A nanobody against a LytTR family regulator

The starting design is a nanobody modelled against a LytTR family transcriptional regulator from Bacteroidales, with all three CDR loops and part of the framework touching the target. Everything said here about structures and binding comes from computation, with nothing measured.

Target sequence (possibly a single domain): MSEILRPEFPLGSVTYRHVRDGIFIRQDDYYRKCLYTDLLWVEASGSYSDIHLRDRSRIVVALRIGVMGRYLPASHFVRIHRSYVVSLFDIDTFVGNMLRIGDKWFPIGRLYRPGVLALLNILNYVCRSPEDGG

Starting nanobody: QVQLQESGGGLVQAGGSLRLSCAGSGRISDWPFVAWFRQAPGKEREFVSSILLEDGDPVYRDSVKGRFTIARDNAANAVYLQMNSLKPEDTAVYYCAALARTDFEIYWGQGTQVTVSS

Numbering runs sequentially along each chain and follows no antibody scheme. The binder's CDR3 lies along the target strand from Lys104 to Pro107, and CDR1 meets the target's Asn97, Met98 and Pro107. CDR2 reaches from the target's Asn97 to its His81, Arg82 and the helix carrying Arg110, while the framework's Phe37 and Phe47 rest on the target's Val95. Every mutation is in the binder, and each mutant is compared with its parent, the best design up to that point.

We begin in CDR3 with Glu105 to Asp and Ile106 to Thr. Glu105 forms a salt bridge with the target's Lys104 but sits near its like-charged Asp103, and Ile106 packs on the target's Met98 and Trp105. Here's the takeaway for this pair: predicted binding deteriorates sharply, and the parent stays. No reliable pose emerges. A small polar threonine may cover that greasy patch poorly, though the shortened acid could also be responsible.

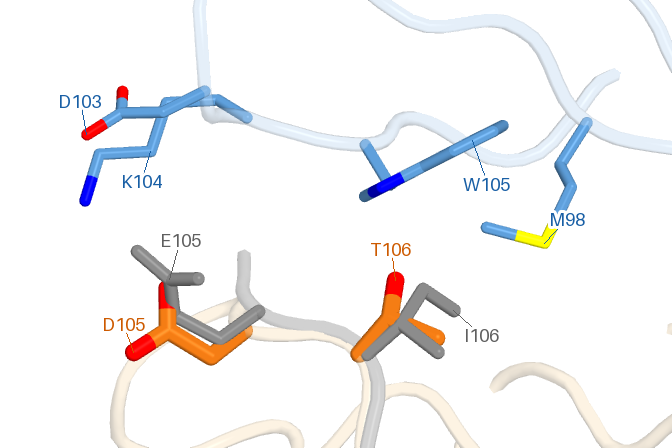
Glu105 to Asp and Ile106 to Thr, laid onto the parent's pose near the target's Met98, Asp103, Lys104 and Trp105, with old side chains gray, new ones orange and target residues blue. Only one of the repeated predictions is pictured each time, with dashes for its possible hydrogen bonds; the text goes by what most predictions agree on, which may be fewer bonds.

Next is Phe104 to Asn. This CDR3 ring lies against the target's Tyr84, Lys104 and Phe106, and its backbone pairs with the target's Trp105. Were the binder to take on asparagine, the expected result would be improved binding, so this mutant becomes the parent. Asn104 keeps the backbone pairing and the contacts with Lys104 and Phe106, and adds hydrogen bonds to Tyr84 and the Trp105 backbone. A smaller side chain may simply settle better against the strand, with the new bonds a possible bonus.

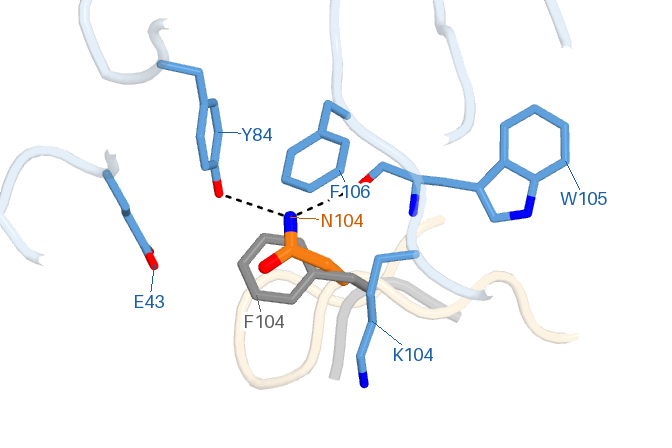
Phe104 to Asn beside the target's Tyr84, Lys104, Trp105 and Phe106.

In CDR2, consider Asp57 to Trp. The aspartate hydrogen-bonds through its backbone to the target's Asn97, touches its Arg110 and forms a salt bridge with its Arg113. Against the parent, predicted binding is equivalent, and the mutation is dropped. The pose shifts as tryptophan spreads over the target's Asn97, Gly109, Arg110 and Arg113. Broader packing may offset the lost polar bonds.

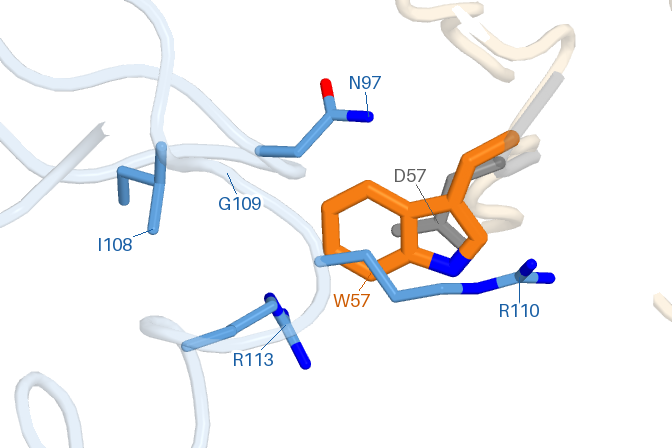
Asp57 to Trp among the target's Asn97, Gly109, Arg110 and Arg113.

Nearby is Glu54 to Tyr. The glutamate packs against the target's His81 and hydrogen-bonds to it. The takeaway for tyrosine is that predicted binding falls steeply, so Glu54 stays. The complex has no dependable pose to inspect. The ring may be too bulky here, or the acid may be missed beside the target's Arg82, its salt-bridge partner in the starting design.

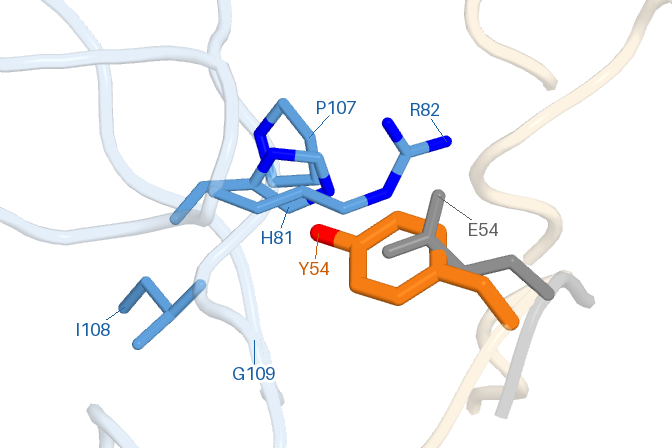
Glu54 to Tyr, laid onto the parent's pose near the target's His81 and Arg82.

Back in CDR3, we pair Leu99 to Ile with Ile106 to Leu. Leu99 touches the target's Trp105, Phe106 and Pro107, while Ile106 covers its Met98 and Trp105. Making both changes would give a predicted improvement in binding, and this is the new parent. Ile99 trades Pro107 for Met98, Leu106 keeps the same partners, and the binder's Phe37 now reaches Met98 too. Different branching probably lets these hydrophobic groups nest better, though neither mutation can be credited alone.

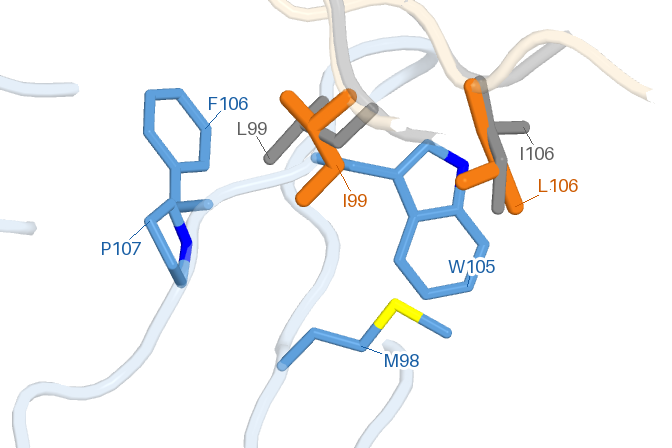
Leu99 to Ile and Ile106 to Leu against the target's Met98, Trp105, Phe106 and Pro107.

In CDR1 comes Phe33 to Val. The phenylalanine rests on the target's Asn97, Met98 and Pro107. Relative to the parent, this mutant is predicted to bind better, and it is carried forward. Valine gives up Met98, while the binder's Ser50 and Ile51 gain hydrogen bonds to Asn97 and its Pro32 gains contact with Pro107. Although some other CDR2 contacts lapse, removing the ring seems to let neighbours close in on Asn97.

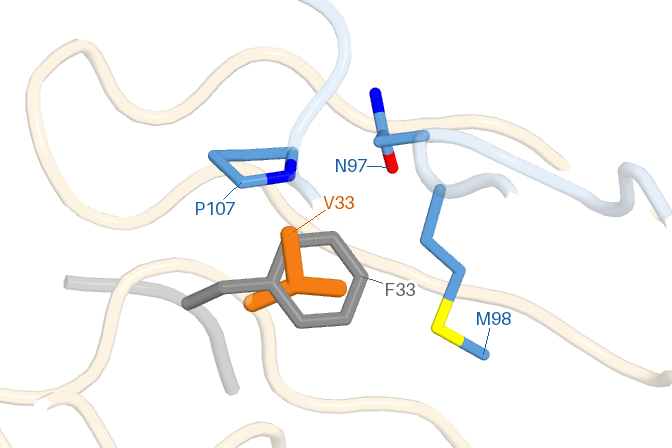
Phe33 to Val near the target's Asn97, Met98 and Pro107.

Now take Pro32 to Val with Ile99 to Met. Pro32 touches the target's Pro107, and Ile99 its Met98, Trp105 and Phe106. Here's the takeaway for the pair: computed binding holds steady, and the parent is retained. Val32 still meets Pro107, and Met99 extends to it while keeping isoleucine's partners. Both swaps preserve nonpolar character, which may be all this surface notices.

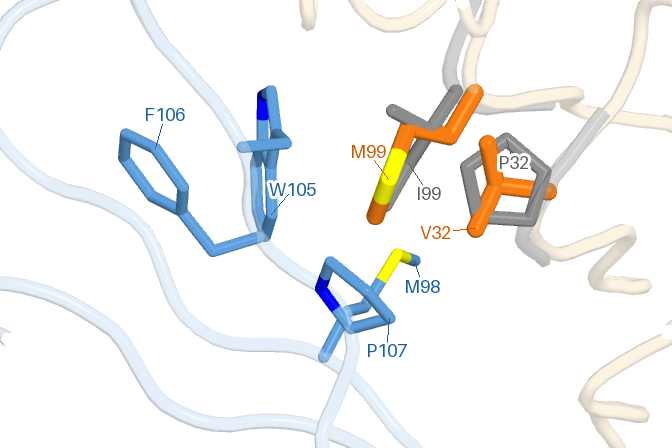
Pro32 to Val and Ile99 to Met beside the target's Met98, Trp105, Phe106 and Pro107.

Another mutant combines Asp57 to Glu with Asn104 to Leu. In this parent, Asp57 bonds to the target's Asn97 and forms a salt bridge with its Arg110, while Asn104 hydrogen-bonds to the target's Tyr84 and Trp105. Were the binder to adopt both, we would expect no change in binding, so neither is kept. Glu57 merely touches Arg110. Leu104 loses asparagine's extra hydrogen bonds but keeps the backbone pairing and reaches the target's Trp41. This suggests that modest size matters more than polarity at binder position 104.

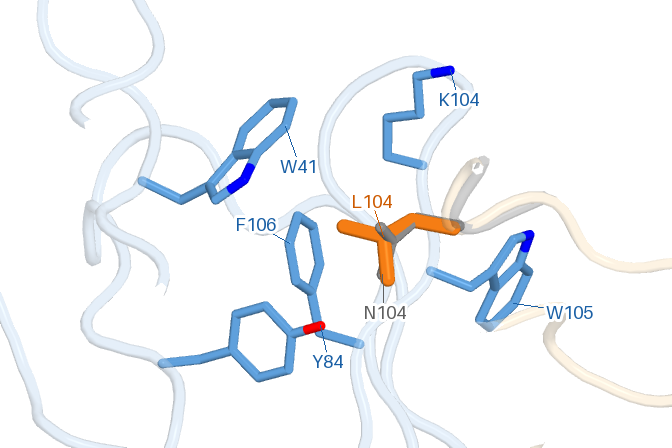
Asn104 to Leu among the target's Trp41, Tyr84, Lys104, Trp105 and Phe106.

Asp55 to Gln alters a CDR2 residue that leans on the target's Arg110. Beside the parent, the mutant comes out level in predicted binding and is set aside. Glutamine adds a hydrogen bond to the Arg110 backbone, while the binder's Glu54 loses touch with the target's His81. These may cancel, but the His81 contact itself appears dispensable.

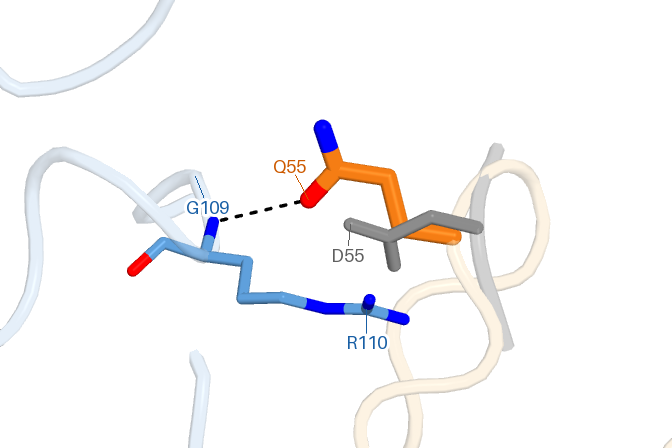
Asp55 to Gln near the target's Gly109 and Arg110.

We then try Gly56 to Phe with Ile99 to Leu. Gly56 has no consistent target contact, whereas Ile99 sits on the target's Met98, Trp105 and Phe106. The takeaway here is that predicted binding stays put, as does the parent. Phe56 finds no steady partner either, and Leu99 exchanges Met98 for Pro107. Binder position 99 seems to accept several aliphatic shapes.

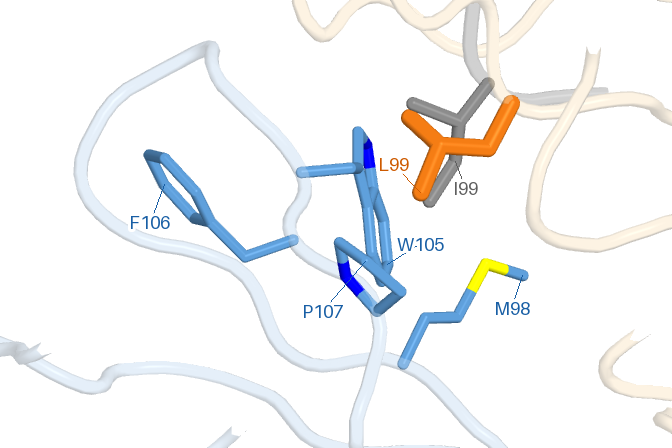
Ile99 to Leu against the target's Met98, Trp105, Phe106 and Pro107.

Asp57 to Pro replaces the residue whose backbone bonds to the target's Asn97 and whose acid pairs with its Arg110. If the binder took on proline, the modelled result would be unchanged binding, so aspartate remains. Proline, with neither charge nor backbone NH, keeps only the packing on Arg110. Those polar bonds apparently contribute little, perhaps because water competes for them.

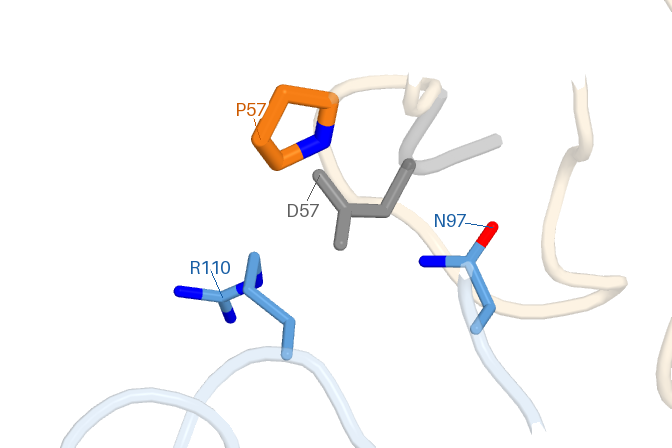
Asp57 to Pro beside the target's Asn97 and Arg110.

Asp55 to Ser shortens another side chain resting on the target's Arg110. Compared with the parent, predicted binding is much the same, and the mutation is not adopted. Serine only grazes the arginine, so this contact probably carries little weight.

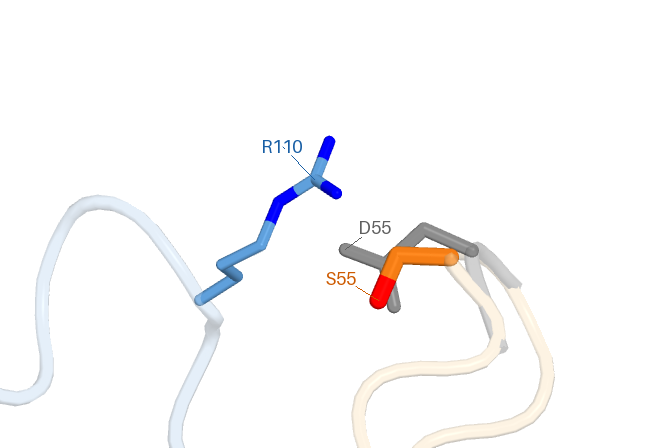
Asp55 to Ser next to the target's Arg110.

Leu52 to Ser changes a CDR2 residue lying against the target's Asn97 and Gly109. Here's the takeaway for serine: expected binding neither rises nor falls, and leucine is kept. Ser52 hardly reaches Asn97, but the binder's Asp55 gains a hydrogen bond to the target's Arg110 backbone and its Val59 meets the target's Arg113. Small adjustments may make up for the lost packing.

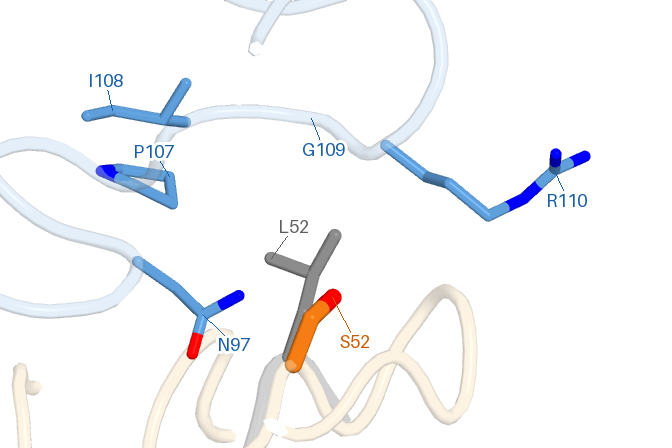
Leu52 to Ser near the target's Asn97, Pro107 and Gly109.

Now pair Pro32 to Tyr with Glu105 to Leu. Pro32 touches the target's Pro107, and Glu105 still lies between an attractive Lys104 and a repulsive Asp103 on the target. Were the binder to take on both, the predicted result would be improved binding, making this the parent. Tyr32 keeps Pro107 and both packs on and hydrogen-bonds to the target's Tyr84. Leu105 gives up the salt bridge and rests on the target's Asp103. The added ring, relief of repulsion, or both could explain the gain, which comes despite the binder's Arg101 nearing the target's like-charged Arg82.

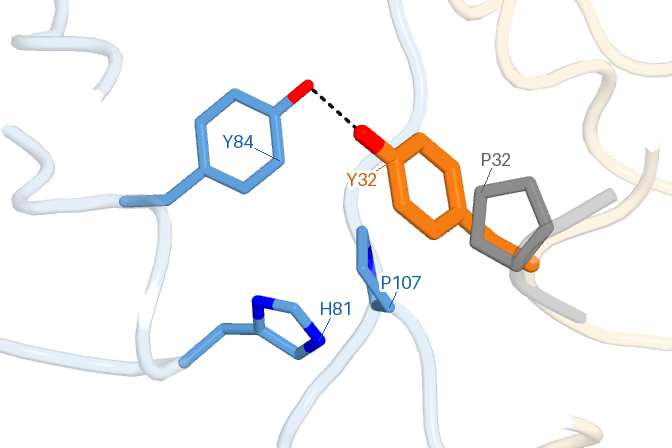
Pro32 to Tyr beside the target's His81, Tyr84 and Pro107.

Next come Tyr32 to Ser and Asp57 to Asn. Tyr32 contacts the target's Tyr84 and Pro107, and Asp57 its Asn97 and Arg110. Set against the parent, the mutant is predicted to be equivalent and goes no further. Ser32 retains only Pro107, Asn57 adds a hydrogen bond to Arg110, and the binder's Arg101 no longer crowds the target's Arg82. Unless these changes compensate for it, the tyrosine's hold on Tyr84 is not essential.

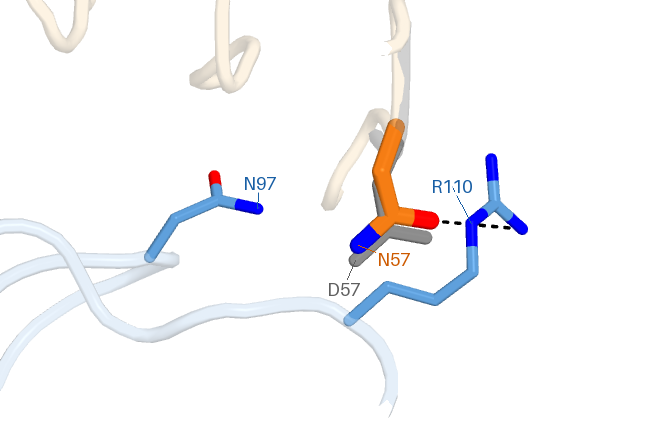
Asp57 to Asn near the target's Asn97 and Arg110.

Ile51 to Leu concerns a CDR2 residue that hydrogen-bonds to the target's Asn97 through its backbone. The takeaway for leucine is that computed binding holds level, so isoleucine stays. Leu51 makes only glancing contact with Asn97, suggesting that this particular bond can be spared.

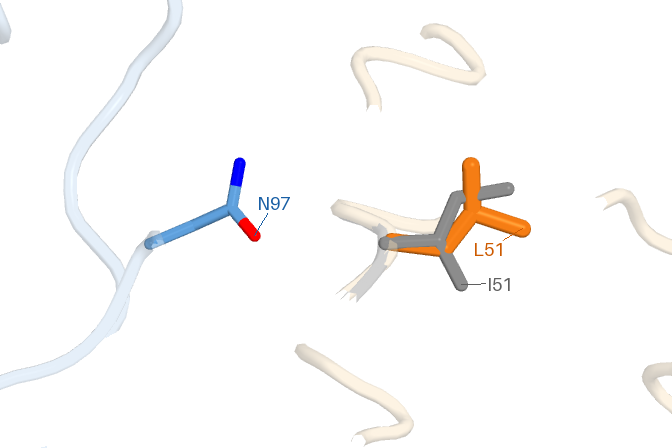
Ile51 to Leu beside the target's Asn97.

Consider Ser50 to Ile with Leu106 to Trp. Ser50 hydrogen-bonds to the target's Asn97, backbone included, and Leu106 lies on its Met98 and Trp105. Taking on both would bring a large predicted loss of binding, and the parent stands. No trustworthy pose is found. Isoleucine lacks serine's hydroxyl, and tryptophan may overfill the space that leucine occupies, so either could be the cause.

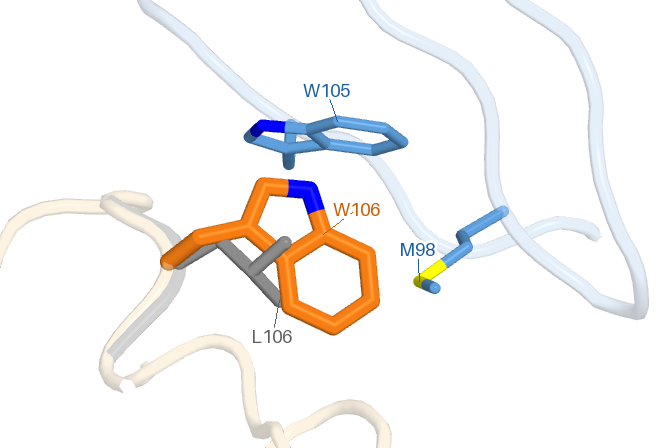
Leu106 to Trp, laid onto the parent's pose near the target's Met98 and Trp105.

Leu105 to Gln changes the CDR3 side chain resting on the target's Asp103. Relative to the parent, predicted binding is about equal, and leucine is retained. Glutamine hydrogen-bonds to that aspartate's backbone. Since polar and nonpolar replacements fare alike, the useful feature here may be the absence of negative charge.

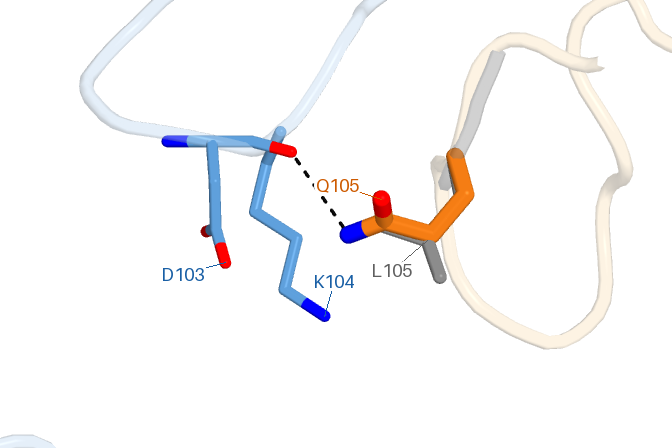
Leu105 to Gln near the target's Asp103 and Lys104.

The best design overall carries Pro32 to Tyr, Phe33 to Val, Leu99 to Ile, Phe104 to Asn, Glu105 to Leu and Ile106 to Leu. It is predicted to bind far better than the starting nanobody, and its interface is modelled with confidence.

Final nanobody: QVQLQESGGGLVQAGGSLRLSCAGSGRISDWYVVAWFRQAPGKEREFVSSILLEDGDPVYRDSVKGRFTIARDNAANAVYLQMNSLKPEDTAVYYCAAIARTDNLLYWGQGTQVTVSS

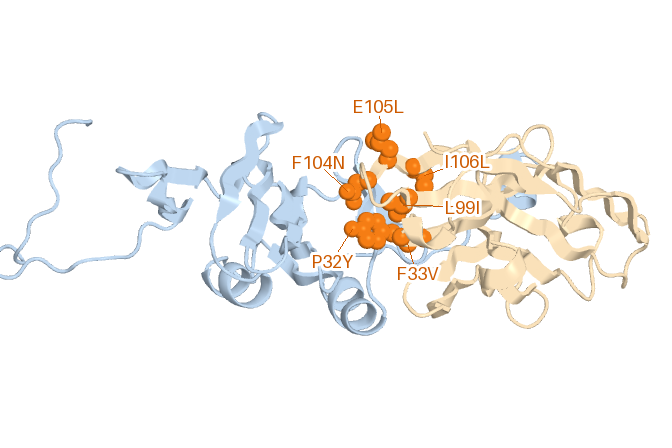
The whole final complex, with the target pale blue, the binder pale orange and the side chains that differ from the start as orange spheres.

What does this target want? The predictions favor medium-sized aliphatic side chains at binder positions 99 and 106 over the target's Met98 and Trp105, with the framework phenylalanines covering its Val95. They favor backbone pairing between binder position 104 and the target's Trp105, with a compact side chain such as asparagine or leucine, and probably an uncharged residue at 105 facing the target's Asp103. Around the target's Asn97, they favor valine over phenylalanine at binder position 33 and support keeping Ser50, while Glu54 is best retained beside the target's His81 and Arg82.

Binder positions 32, 51, 52 and 55 through 57 look tolerant, and extra contacts with the target's Arg110 bring no predicted gain. The clearest thing to avoid is tyrosine at binder position 54. Threonine or tryptophan at 106, aspartate at 105 and isoleucine at 50 also deserve caution, although each was tested only alongside another mutation.